The target was D,D-heptose 1,7-bisphosphate phosphatase from a Saprospiraceae bacterium.

Target sequence: MILKSSDKSPFCLFMDRDGVINELLPGDYVKNISEFHFRENVLTGLAKLTQLTPYLFIITNQQGIGKGIMSETDLFLVHQYMSEQIIKYGGQLAGIYHCPHLESDDCPCRKPKTGMIEKIYFDFPEILDYPKLLIGDSATDLELGIKIGASCFGMRHGHNTLANWSGYESIEVHQFDEFVEHCIRLENGSTI

Starting nanobody, numbered sequentially along the chain: QVQLVETGGGLVQPGGSLRLSCTASGFTFRFHPMTWYRQAPGKQRELVAVISSDGSDTNYTDSVRGRFTISRDNTKNMVYLQMNSLKPEDTAVYYCNVGNGNSWGQGTQVTVSS

The predicted pose of the binder on its target:
Amino acid sequence: MILKSSDKSPFCLFMDRDGVINELLPGDYVKNISEFHFRENVLTGLAKLTQLTPYLFIITNQQGIGKGIMSETDLFLVHQYMSEQIIKYGGQLAGIYHCPHLESDDCPCRKPKTGMIEKIYFDFPEILDYPKLLIGDSATDLELGIKIGASCFGMRHGHNTLANWSGYESIEVHQFDEFVEHCIRLENGSTI
Amino acid sequence: QVQLVETGGGLVQPGGSLRLSCTASGFTFRFHPMTWYRQAPGKQRELVAVISSDGSDTNYTDSVRGRFTISRDNTKNMVYLQMNSLKPEDTAVYYCNVGNGNSWGQGTQVTVSS
Repeated sequence: MILKSSDKSPFCLFMDRDGVINELLPGDYVKNISEFHFRENVLTGLAKLTQLTPYLFIITNQQGIGKGIMSETDLFLVHQYMSEQIIKYGGQLAGIYHCPHLESDDCPCRKPKTGMIEKIYFDFPEILDYPKLLIGDSATDLELGIKIGASCFGMRHGHNTLANWSGYESIEVHQFDEFVEHCIRLENGSTI
Repeated sequence: QVQLVETGGGLVQPGGSLRLSCTASGFTFRFHPMTWYRQAPGKQRELVAVISSDGSDTNYTDSVRGRFTISRDNTKNMVYLQMNSLKPEDTAVYYCNVGNGNSWGQGTQVTVSS
């Protein structure tokens, strides 16, 4: 167990999108609904997580926008479809946040920088002192998690077998329902 | 708490114009795309228009493209829908929303009738 808070507040979950929620397109970007495929057990898992906390967030780097490969409204339509499916299965996201910039833009929002988290804190100031969990599929995600004091999970799948996050304290999972089991166990272990 | 208040609806003849306004609060307006939806009697709510957080990118459902214009004012936390060349099939209750949010206001009725 790597949750670092002993308080009684509901936890906040920060989730990467590509490789966690949806199947990663190696070397490419999800640009439309036909390219977006939920990973196994994600929809049912999000429904369960919604029963534990209202604070489910997606934070995603979307450099395809900065490259001119897709538009802000293309991304919105993908996220509209994603959200509709999540709601249909009984889940509910509190928010979706993205960074549209090129890495070379040196913006404040591209992970592992904290700009998207700071936007979430502006929108949800009550969560500032709540326990935080983060799940991602890259060292960039886990670095962000450490910076914000989150308990971290690394999602291992067939497209990131070489990703190395051994320098960041984390629990490795291979399926979304495995991650959900950790969240349930942490919630049941909280006696207050 | 997200609050969305739509105004500007009314009765108008075909070919007429209306401008809808939405006042938004309870979230940091400039961080989020804004949308307009509409719901005709007996039908599901459908997306009409979307505008990016900084206003630089817009998109529309095909039935309104070229007739409706979405815009926003991040200093006033307002989003607008300019509706021109109105048709009877545009008759609906119109709602604004924040991004892909699930918080809805009461909407504003637009009725296009001769």

All structures and binding effects here were predicted by computation, not measured.

The first step was F31W+N100F+G101R. In CDR1, F31 lay against target K119 and F122. In CDR3, N100 touched target F76 and H79, while G101 had no stable partner. A quick pass predicted that the trio helped binding, so it became the template, the design on which further mutations were made. W31 kept the same partners, F100 added target Q80 and I96, and R101 gained a hydrogen bond to target Y97, a salt bridge to D123 and contact with F124. Binder D57 stopped packing against target E72. Extra burial and charge pairing probably both helped, though no single mutation could be credited.

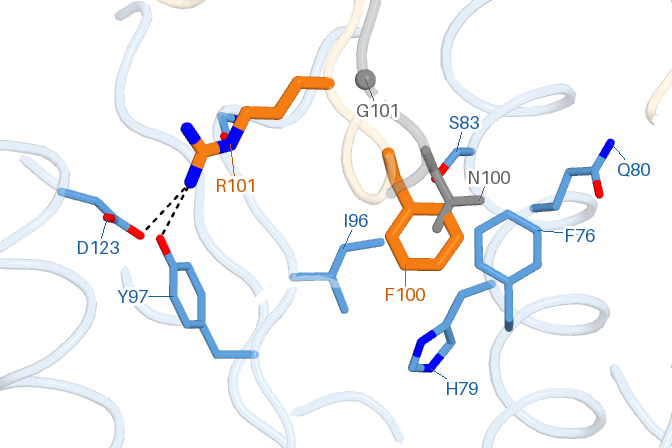
N100F+G101R near target F76, H79, Y97 and D123, with old side chains in gray, new ones in orange and target residues in blue. Here and below, any dashes link polar atoms that lie close in one sampled model; a bond that most other predictions lack is treated as absent in the text.

Next came W31F+D54T+D57S. W31 rested on target K119 and F122, and D54 in CDR2 made no lasting contact. D57, also in CDR2, hydrogen-bonded to target S71 and T73 and to the backbone of E72 and T73. With these mutations in, the template was predicted to remain the far better binder. F31 kept its partners and T54 stayed unengaged, while S57 touched target E72 but hydrogen-bonded only to T73. That thinner network was the likeliest cause.

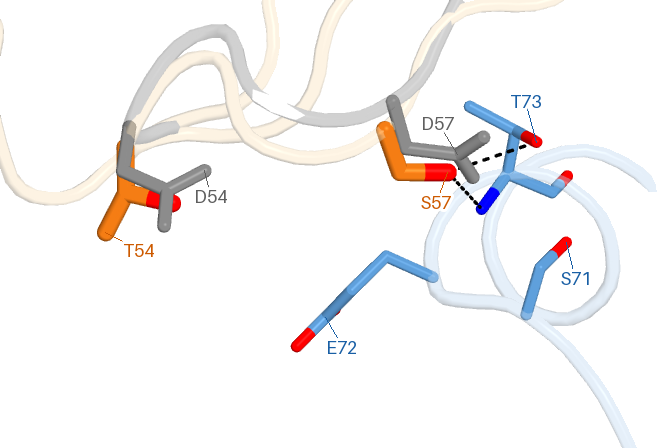
D57S+D54T, shown with target S71, E72 and T73.

T35I+V50I+R101I changed T35 (CDR1), which touched target F76; V50 (CDR2), which touched T73 and F76; and R101, the partner of Y97, D123 and F124. Introducing them gave looser predicted binding. I35 and I50 kept their contacts and I50 also reached target L77, but I101 had no steady partner. Losing the arginine's interactions may have outweighed any added packing.

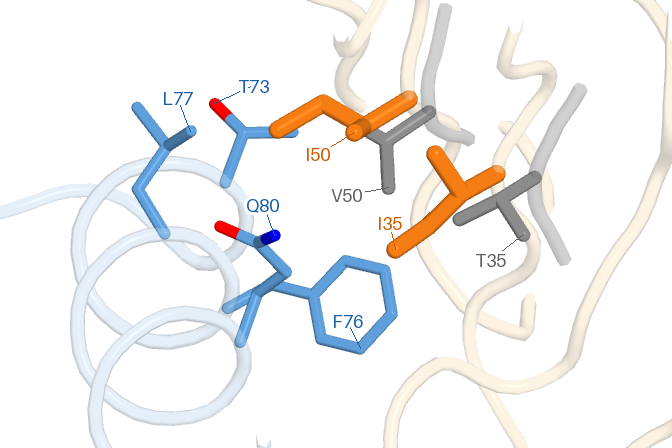
V50I+T35I beside target T73, F76 and L77.

W31Y replaced the tryptophan lying against target K119 and F122. The takeaway was that modelled binding deteriorated. Y31 held only K119, and binder F100 lost target F76, H79 and Q80. The smaller, more polar ring probably covered this patch less well.

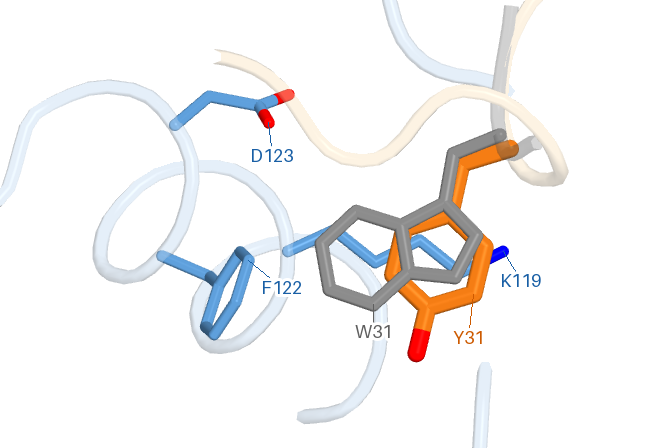
W31Y with target K119, F122 and D123.

D57F put an aromatic ring in place of the carboxylate bonded to target S71, E72 and T73. Binding-wise, the variant was predicted to be badly impaired, and it could not be reliably placed on the target. Target E72 and T73 begin a helix, where exposed backbone NH groups welcome a negatively charged acceptor. Phenylalanine presumably had nothing to offer them.

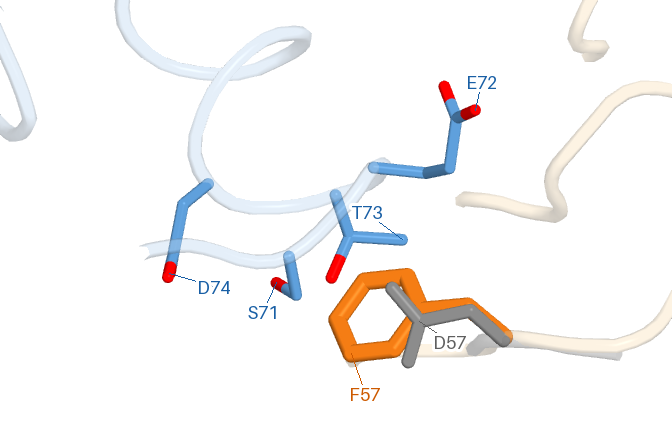
D57F laid onto the template's pose, near target S71 to D74.

T35N altered the threonine touching target F76. At a quick look, it seemed to hurt computed binding. N35 still touched F76, so the contacts did not explain the drop, though a more polar amide may be a poorer neighbour for a phenyl ring.

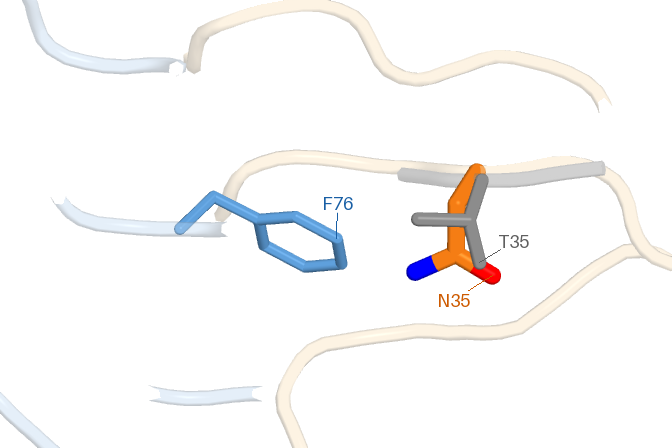
T35N next to target F76.

W31D+D57R changed both the ring on target K119 and F122 and the aspartate at the start of the target helix. With that pair in place, the template was expected to bind much better than the variant, for which no trustworthy arrangement emerged. Lost aromatic surface and reversed charge were both plausible causes, but this step could not separate them.

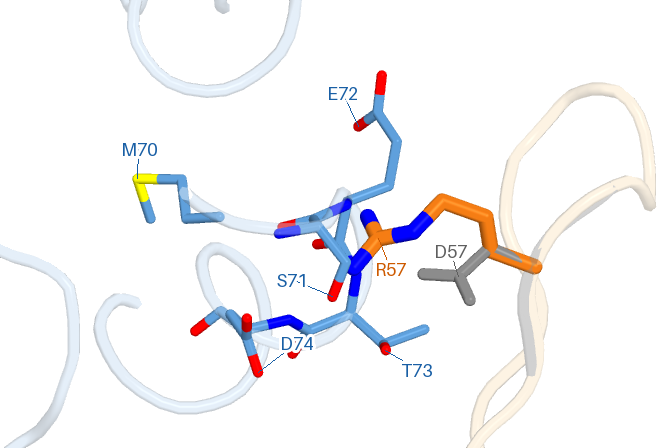
D57R overlaid on the template's pose, with target M70 to D74.

D57G removed the side chain that bonded to target S71, E72 and T73. Introducing it gave far looser predicted binding and an uncertain placement. Since glycine adds no bulk, this suggested that the aspartate's own interactions mattered, although extra loop flexibility could have contributed.

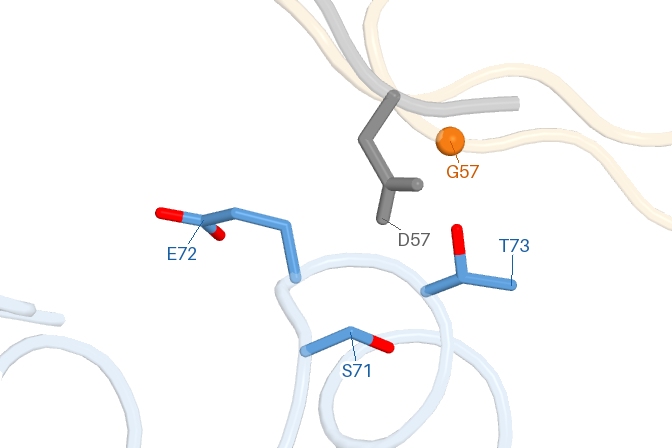
D57G beside target S71, E72 and T73.

D57Q offered those same target residues a longer, neutral amide. The takeaway was a steep decline in modelled binding, again without a dependable pose. Being able to hydrogen-bond was apparently not enough without aspartate's charge or shorter reach.

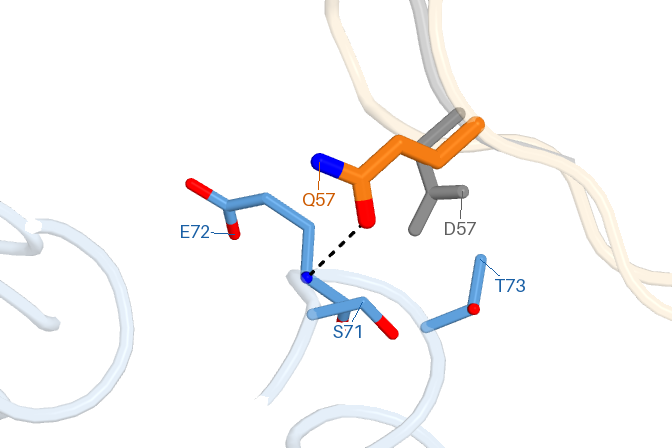
D57Q facing target S71, E72 and T73.

T35I+D57S+T58Y changed T35 on target F76, D57 at the helix start, and T58 in CDR2, which only grazed target T73. For binding, the variant was predicted to be severely impaired. Its placement was too uncertain to read contacts from. D57S was the natural suspect given the earlier steps, but the other mutations could not be cleared.

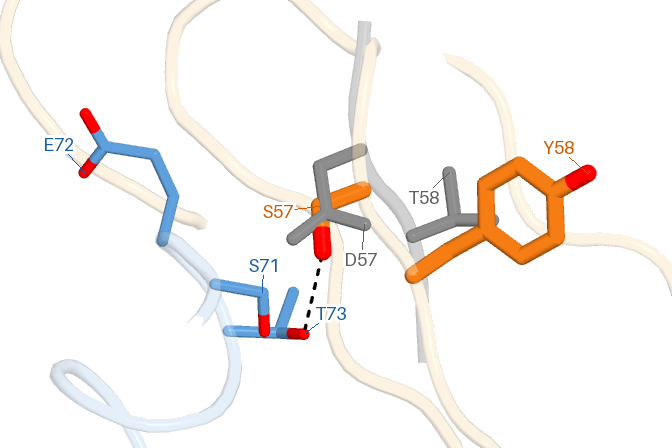
D57S+T58Y near target S71, E72 and T73.

T58P changed just that threonine, with its marginal contact to target T73. A quick pass indicated that it hurt computed binding badly, and no convincing complex came out. Proline restricts the backbone and removes its NH, so it may have distorted the segment that positioned binder D57.

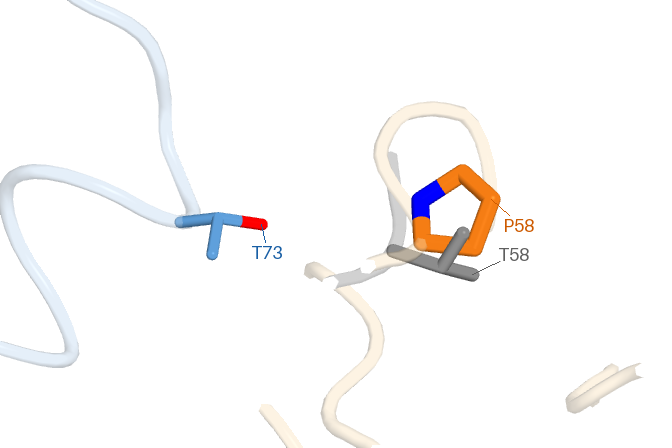
T58P with target T73.

N102A trimmed a CDR3 residue that brushed target Q92. With this mutation made, the template was still predicted to be the better binder. A102 brushed Q92 too, leaving no explanation in the contacts.

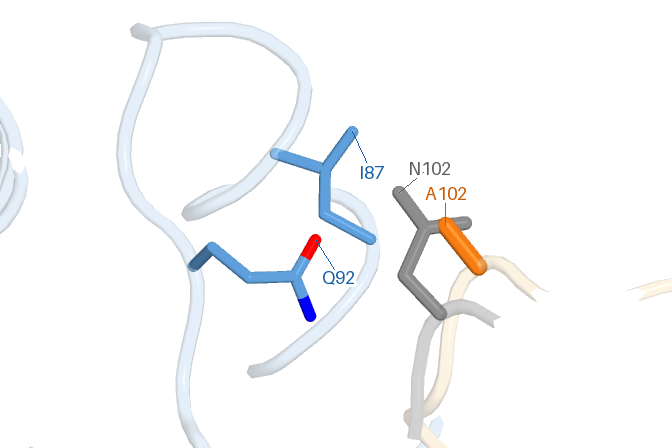
N102A near target I87 and Q92.

P33D replaced a CDR1 proline resting on target F76. Introducing it left predicted binding about steady, and the template was kept. D33 still touched F76. Binder F100 traded target F76 and H79 for D123 and F124, R101 gained a backbone-to-backbone hydrogen bond with target A94, and T28 lost its backbone bond to target D123. These shifts may have roughly cancelled.

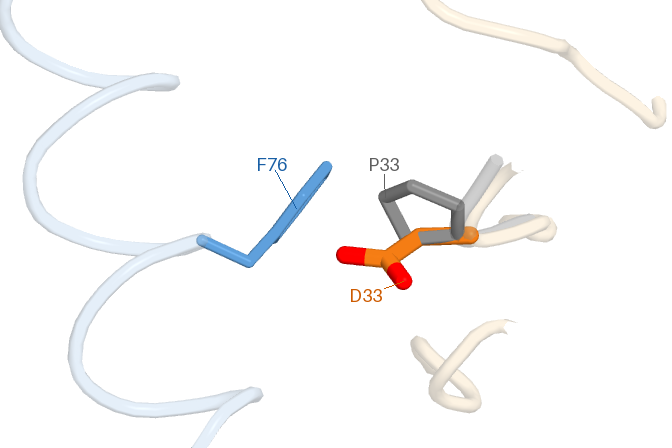
P33D beside target F76.

T28I changed a CDR1 threonine whose side chain and backbone both hydrogen-bonded to target D123. The takeaway was that modelled binding improved, and this became the template. I28 gave up those bonds and settled against target F122. Binder F100 exchanged target F76, H79 and Q80 for D123 and F124, and R101 formed the backbone bond with target A94. Nonpolar contact with F122 was plausibly worth more than hydrogen bonds that water could also supply.

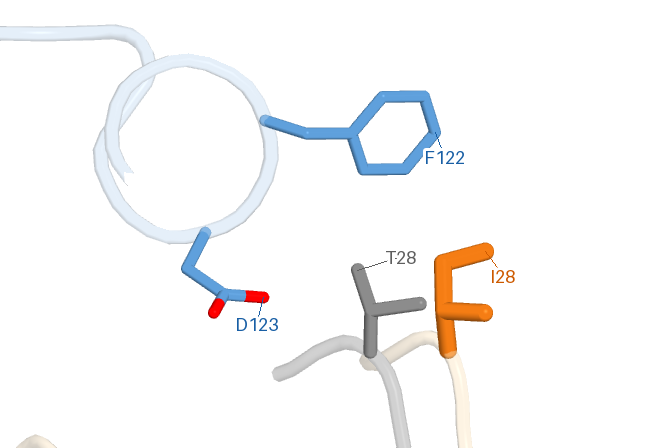
T28I with target F122 and D123.

W31M swapped the indole on target K119 and F122 for a flexible chain. Binding-wise, the variant was predicted to be heavily impaired. Like tyrosine earlier, M31 kept K119 but lost F122, which suggested that hydrophobicity alone was insufficient without a shape that spanned both.

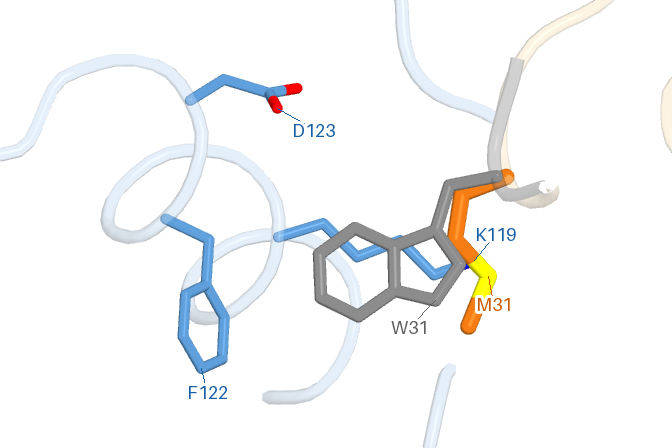
W31M near target K119, F122 and D123.

P33F returned to the proline on target F76. With this mutation in, the template was predicted to be outperformed, and the variant replaced it. F33 kept F76 and added target E72 and H98, probably filling space that neither proline nor aspartate reached. The backbone of binder I28 bonded to target D123, F100 moved from target D123 and F124 back to F76 and H79, and R101 lost its bond to target A94.

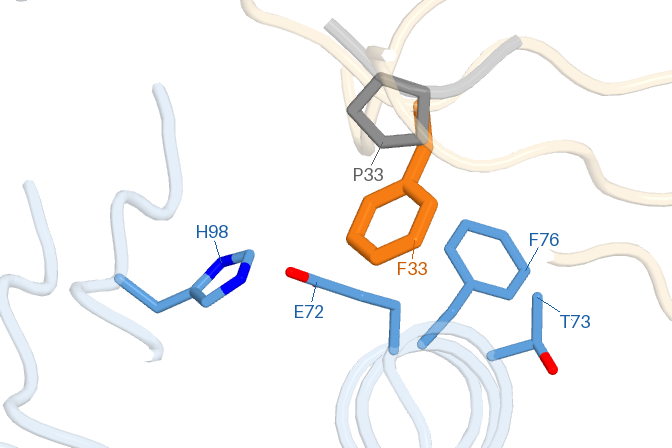
P33F among target E72, T73, F76 and H98.

S52N+G99A changed S52 in CDR2, which leaned on target E72, and G99 in CDR3, which hardly reached target F76. Introducing both gave tighter predicted binding, and they were kept. N52 added a hydrogen bond to E72 while still packing against it, and A99 sat against F76. Either small extension, or both, could have supplied the gain.

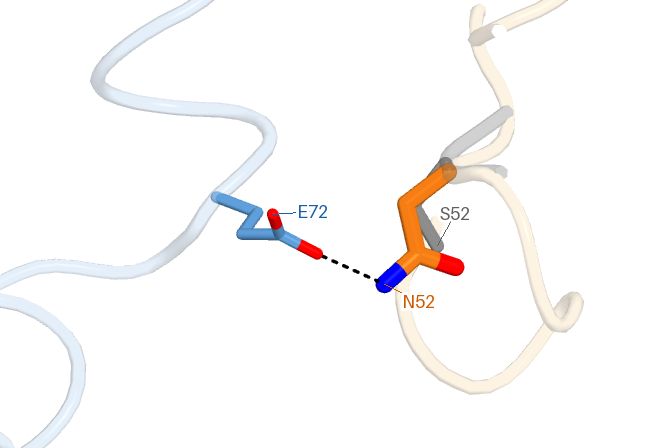
S52N next to target E72.

The best design overall carried T28I+F31W+P33F+S52N+G99A+N100F+G101R. It had a confidently modelled interface and was predicted to bind far better than the starting nanobody.

Final sequence: QVQLVETGGGLVQPGGSLRLSCTASGFIFRWHFMTWYRQAPGKQRELVAVINSDGSDTNYTDSVRGRFTISRDNTKNMVYLQMNSLKPEDTAVYYCNVAFRNSWGQGTQVTVSS

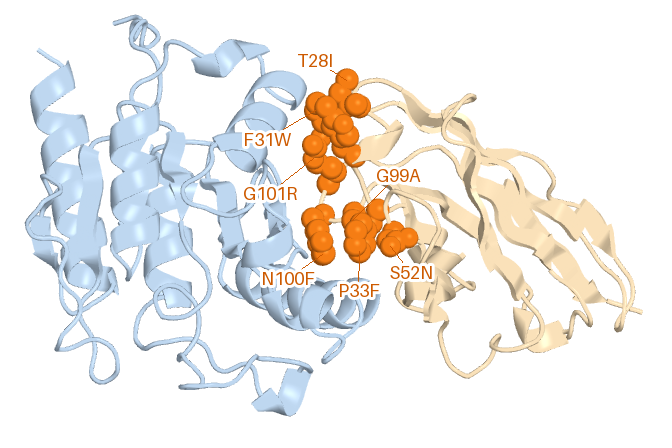
The whole final complex, with the target in pale blue, the binder in pale orange and side chains that differ from the start as orange spheres.

For this target, the predictions most consistently favored aspartate at binder position 57, facing the helix start at target S71 to T73, with N52 bonding to target E72 nearby. They also favored mostly nonpolar packing around target F76, supplied by binder F33, T35, L47, V50, A99 and F100. Around target F122, they preferred isoleucine at 28 and a broad aromatic at 31, where tryptophan also covered target K119. Binder R101 and H32 engaged target Y97 and D123, and framework Y37 hydrogen-bonded to target Q80. The choices at 52, 99, 100 and 101 were only tested in combinations, so their individual worth was less certain.

The predictions argued against replacing D57, putting proline at 58, or using tyrosine or methionine at 31, asparagine at 35 or alanine at 102. Added hydrophobic bulk was favored at 28 and 33, where it reached target aromatics, but not when it came at the cost of D57 or R101.